The target was a Trm112 family protein from Nitrospirota: MRFGEGLRRAQGGVMAETKDFSGKVNIDQELLAILCCPETKQDVVLANDALIARLNDRIAKRELKNKAGQPVSEKLDGGLIRADKKILYPIREDIPVMLIEEGIPIEGLA

The starting design was an 89-residue minibinder: NNNKFFNFFSDEELEMLLELAPEVMEEFKGYEDEYKDIFKLEKIVMKRLEKTKSPRIRKRLIQLFISQLLLYPELGEALEEKFKKKKAQ

Folding the sequences together gives this model.
Amino acid sequence: MRFGEGLRRAQGGVMAETKDFSGKVNIDQELLAILCCPETKQDVVLANDALIARLNDRIAKRELKNKAGQPVSEKLDGGLIRADKKILYPIREDIPVMLIEEGIPIEGLA
Amino acid sequence: NNNKFFNFFSDEELEMLLELAPEVMEEFKGYEDEYKDIFKLEKIVMKRLEKTKSPRIRKRLIQLFISQLLLYPELGEALEEKFKKKKAQ
């Protein structure tokens, strides 16, 4: 049986070095180019700081839920946005949480 | 996809999966061109696992690796088979 295409496009917005924001997430560009949505295999990109701040405000107000319907109670260090911009996967301690049920619906928030 | 098998694992089960996954990757070494991204991720994760003593960081790294491995149906099936066999012991 032939395994999937293995087709993995090189990333958009490649940087040769890790990106370092003041106290923000530090994610290897090679890792970003490798990772895919665990549900749909779509590419992911790093969320901008403004979106993360808005999500963290909703978390503080206990107004944000993941796909499992569970309250998101811990602040996000960052996130990866699925290419269709519908789901964000949290980044915690510089490690993406690529679990389907922990994805955060972001339609209308991005 | 096999999301039911991999949704929620105890810490002990995650360690078992980390022990078994390299065996699965070795079985698929002849197909490295088709699996290059997951082979690269394995290297990244294993290197970071060597550098951390934090159980929380370790758990996140295992979850990251397994979640991406599951994108590949044949790898997931092989891992599930090994996992079930090991639990029966």

The site was mostly loop. One target stretch ran from R92 to L99, charged at first and then largely nonpolar, and led into I100 and E101. Another ran from a helix bearing E30, L31 and I34 into a loop from L35 to K41. The binder's third helix lay across both, while its second met E30, I34 and L35. Every structure and outcome here is a computed prediction, untested by experiment.

The first mutant was N3Q, and my read of the prediction was no real difference in affinity. In the binder's N-terminal loop, asparagine had only grazed target I100. The longer glutamine rested against it, but that was not enough to be kept.

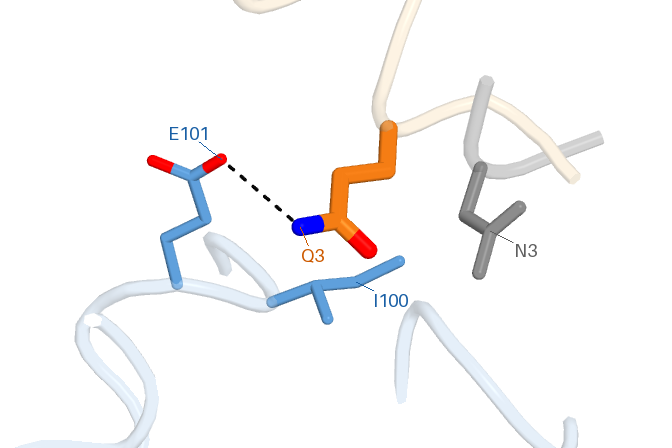
N3Q near target I100 and E101, with the old side chain gray, the new one orange and target residues blue. Only one of the repeated predictions is pictured each time, with dashes for its possible hydrogen bonds; the text counts only contacts that most of the models share.

F9K and D11P came together, and the predicted verdict was stabilizing for binding. Neither position, one in a loop and one in helix 1, held a steady target contact before or after, though binder F8 now reached target L99. Proline often suits the start of a helix and may have steadied this region, but neither substitution was tested alone. This mutant became the working design.

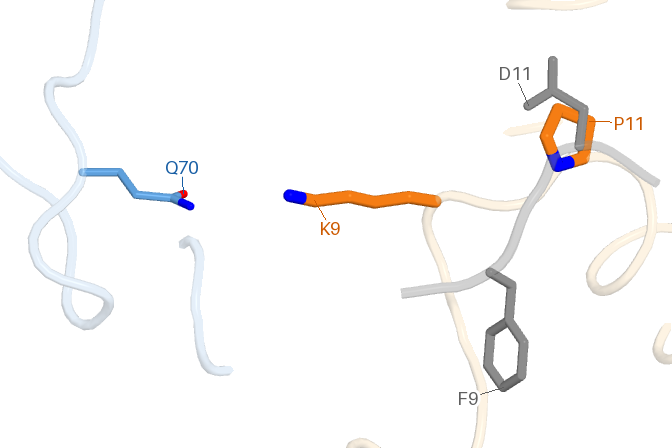
F9K and D11P, with target Q70.

Set against it, R56K with L61K had inferior predicted binding. In helix 3, K56 kept the salt bridge to target E93 but lost arginine's packing there, and K61 still touched target I95. The N-terminal loop traded contacts, while binder I57 and D37 let go of target I95 and I34. A charge beside nonpolar I95 was a plausible cost, although either substitution could have contributed.

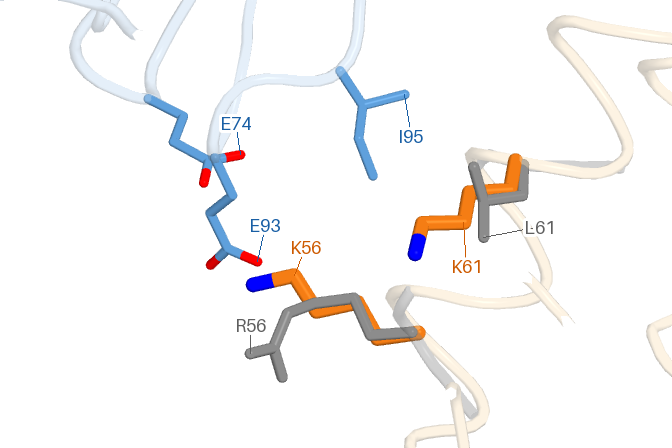
R56K and L61K, with target E74, E93 and I95.

Under E77K, the modelled interaction was essentially unaffected. This helix 4 position had no lasting target contact with either charge, and the working design stood.

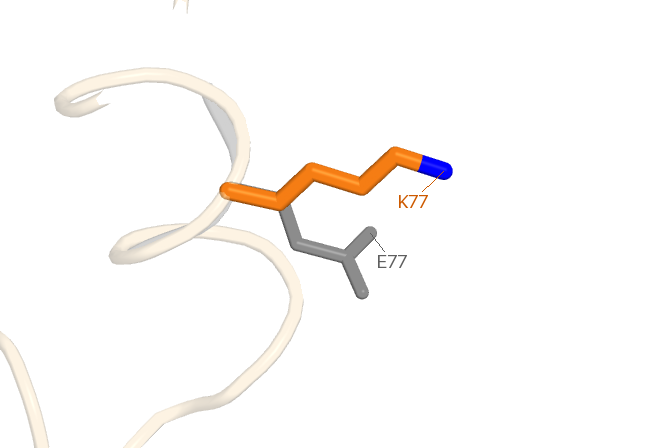
E77K, with no target residue close enough to draw.

For E42Y, the prediction again read as no real change in affinity. Although it sat in helix 2, neither glutamate nor tyrosine engaged the target, and the substitution was dropped.

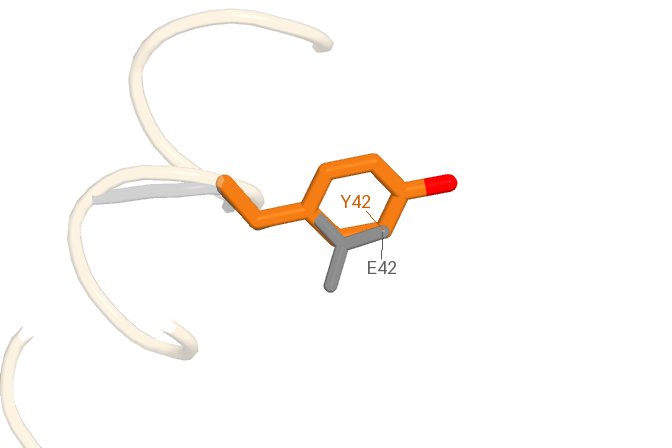
E42Y, with no target residue near enough to show.

N3Q returned, now alongside K9 and P11, and the computed verdict was stabilizing. Where asparagine had skimmed target I100, glutamine hydrogen-bonded to the backbone of M98 and I100 and lay against L99 and I100. Binder N1 also reached target I100, L64 reached L31, and S67 packed against M98. The earlier pair may have positioned the loop so that glutamine's extra length became useful. The working design now carried N3Q, F9K and D11P.

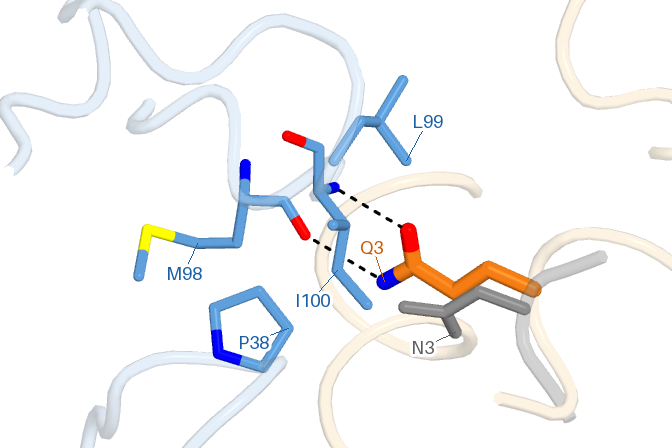
N3Q, with target P38, M98, L99 and I100.

Against that design, L41F with L64E was predicted to bind far less well. Binder L41, in helix 2, had covered target I34 and L35, and L64, in helix 3, had nestled among L31, L35, I95, P96 and M98. The mutant yielded no trustworthy bound structure, so its contacts could not be read. Burying a carboxylate in that greasy pocket would be costly, but the phenylalanine could not be cleared of blame.

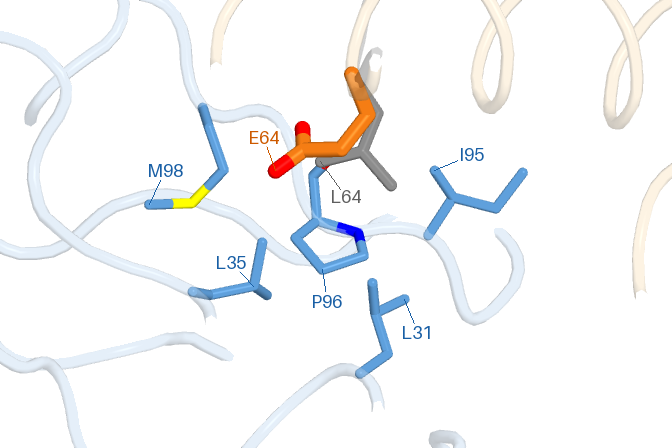
L64E, with target L31, L35, I95, P96 and M98.

With K40Q and R60K, predicted binding was about unchanged. In helix 2, Q40 kept its contact with target I34 and added packing and a hydrogen bond to E30. In helix 3, K60 lay against target E93 and I95, giving up arginine's salt bridge to E93 but also its closeness to positively charged R92. Gains and losses may have cancelled, and neither substitution was kept.

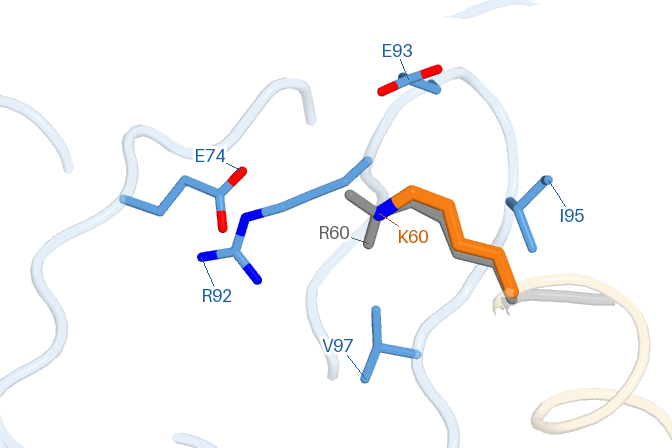
R60K, with target E74, R92, E93, I95 and V97.

My read on L71H was a probable loss of predicted affinity. On helix 3, leucine had leaned on target P38 and K41, with its backbone hydrogen-bonded to K41. Histidine gave all of that up and touched only C36, suggesting that a polar ring fitted this spot less well.

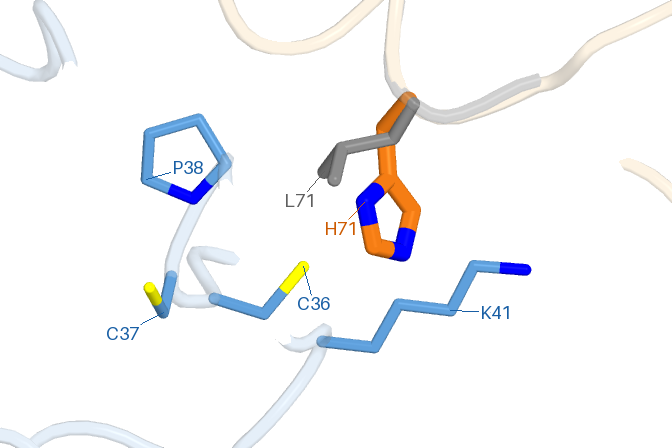
L71H, with target C36, C37, P38 and K41.

S67L was computed to be strongly destabilizing for binding. The helix 3 serine had both touched target M98 and hydrogen-bonded to its backbone. Leucine packed against M98 and L99 but could not make that bond, and binder N1, Q3 and L41 lost their packing with target I100, L99 and I34, respectively. The position seemed to need a small hydrogen-bonding side chain.

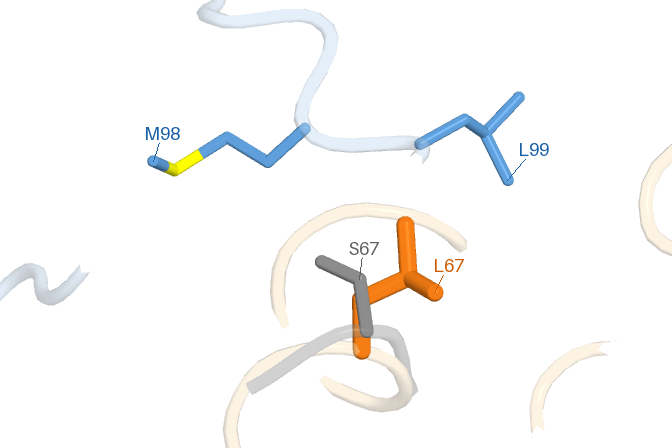
S67L, with target M98 and L99.

L64S, set against the working design, was far inferior in predicted binding. Serine found a hydrogen bond to the backbone of target P96 but abandoned leucine's nonpolar contacts. Binder R60 gained a salt bridge to target E74 and Q63 met L99, while N1, Q3 and D37 each lost a contact. The new interactions apparently could not pay for an unfilled pocket.

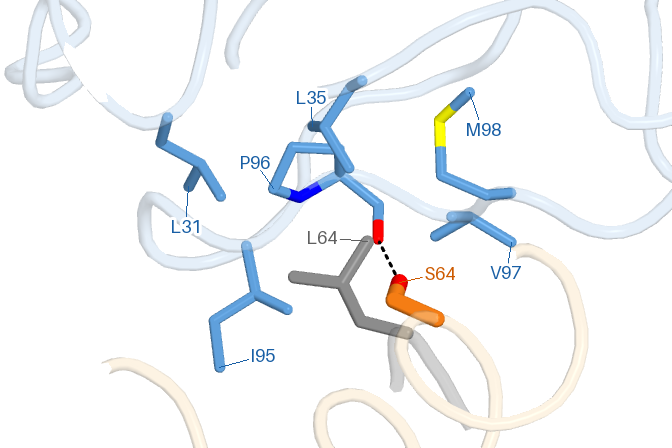
L64S, with target L31, L35, I95, P96, V97 and M98.

Under L41F with Q68L, the modelled interaction was heavily disfavoured. Binder F41 kept target I34 but swapped L35 for L31. In helix 3, L68 still touched target L35 but lacked glutamine's hydrogen bond to the C36 backbone. Binder L64 also lost target L31 and L35, and K40 lost I34. Crowding by the ring and the missing bond were both plausible causes.

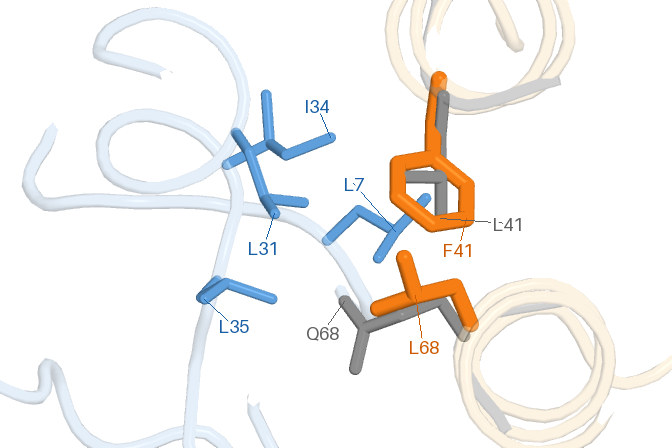
Q68L and L41F, with the old binder laid onto the new pose and target L7, L31, I34 and L35 drawn.

R48M probably made no real difference to predicted affinity. The helix 2 arginine had merely brushed target D94 and I95, and methionine made no steady contact, so there was little to lose. It was not carried forward.

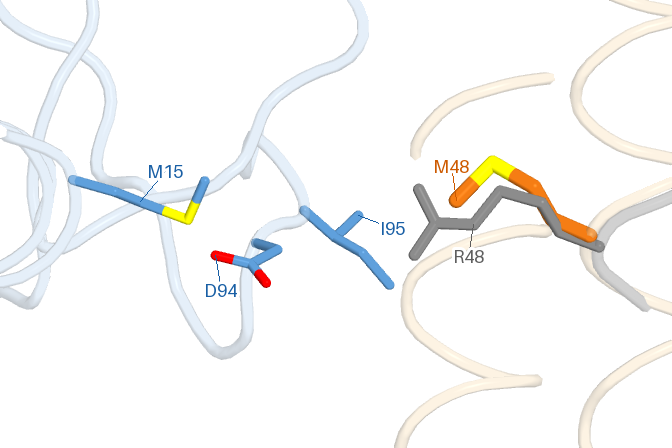
R48M, with target M15, D94 and I95.

For F8L with L71F, the predicted verdict was strongly destabilizing. The smaller L8 lost the loop's phenylalanine contact with target L99. F71 still lay against target P38 and K41, but without the backbone hydrogen bond. Binder N1 also came off target I100, and L64 off L31.

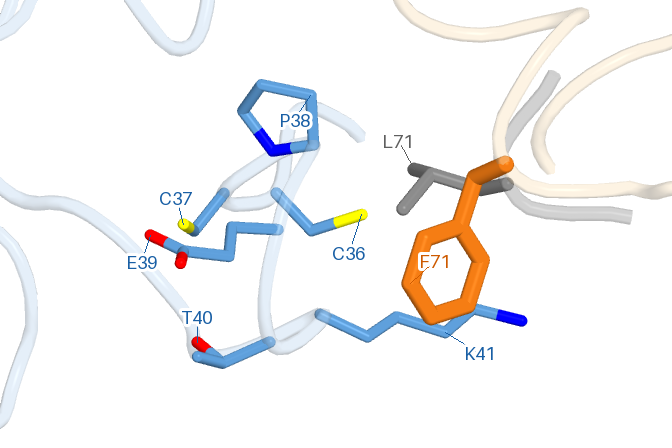
L71F, with the target loop from C36 to K41.

L71F alone was also inferior to the working design in predicted binding, though by less. The ring touched target P38, T40 and K41, yet the backbone hydrogen bond was again missing, perhaps because the extra bulk shifted the helix. The steeper fall of the double mutant suggested that F8 mattered too.

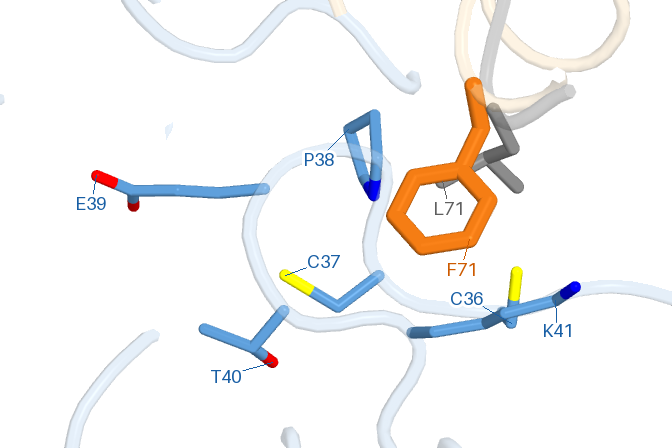
L71F, with target C36, C37, P38, E39, T40 and K41.

With I44M and L64F, the computed interaction was disfavoured. M44, in helix 2, moved from target E30 to L31, while F64 touched the same residues as leucine had. Binder K40 gained a salt bridge to target E30, and R48 engaged D94 and I95, but F8, L41 and R56 lost packing with L99, L35 and E93, respectively. Larger side chains may have shifted the fit, though the contacts did not clearly explain the loss.

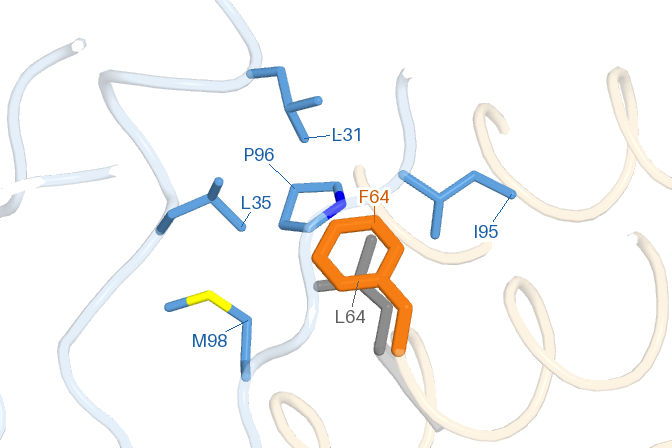
L64F, with target L31, L35, I95, P96 and M98.

My read on Q3N with L71H was a probable drop in predicted affinity. Back as asparagine, binder position 3 lost its hold on target M98, L99 and I100. This time H71 touched target C36, P38 and K41, kept the backbone bond to K41 and added one to the C37 backbone. Binder Q63 gained a contact, while N1, R56 and L64 each lost one. Histidine had fared poorly alone as well, so the reversal's share was unclear, and lost contacts at position 71 could not be the whole story.

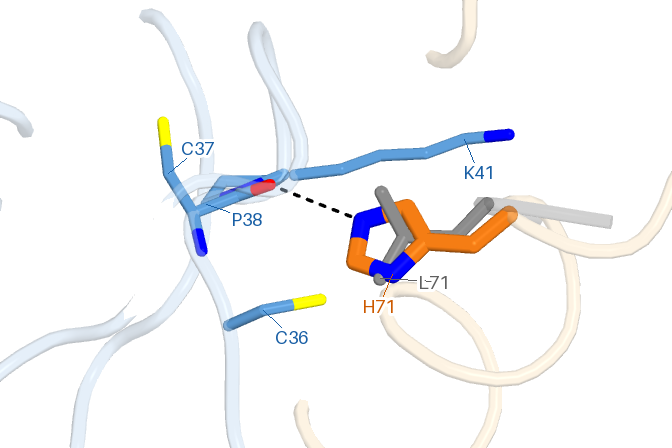
L71H, with target C36, C37, P38 and K41.

The best design overall carried N3Q, F9K and D11P, with a confidently modelled interface and better predicted binding than the start: NNQKFFNFKSPEELEMLLELAPEVMEEFKGYEDEYKDIFKLEKIVMKRLEKTKSPRIRKRLIQLFISQLLLYPELGEALEEKFKKKKAQ

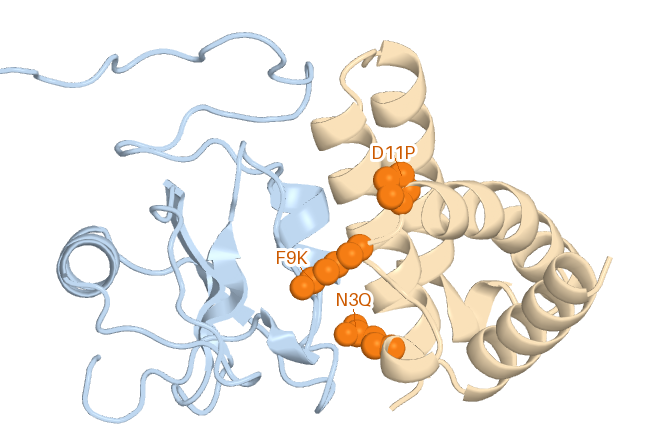
The final complex, with the target pale blue, the binder pale orange and the side chains that differ from the start as orange spheres.

For this target, the predictions favoured a nonpolar core with hydrogen bonds to the target's backbone around it. At the centre was leucine at binder position 64, among target L31, L35, I95, P96 and M98. Small, polar S67 bonded to target M98, and leucine at 71 outdid both rings tried against target P38 and K41. Binder L41, L61 and Q68 looked worth keeping, though they were changed only in pairs, as did R56 opposite target E93. In the N-terminal loop, the predictions favoured F8 against target L99 and, with K9 and P11 present, glutamine at 3 reaching M98 to I100.

The substitutions to avoid were those that shrank position 64, enlarged 67 or put a ring at 71, and probably any that brought charge or extra bulk into the core. The changes tried at binder positions 42, 48 and 77, and at 40 and 60 together, made little predicted difference.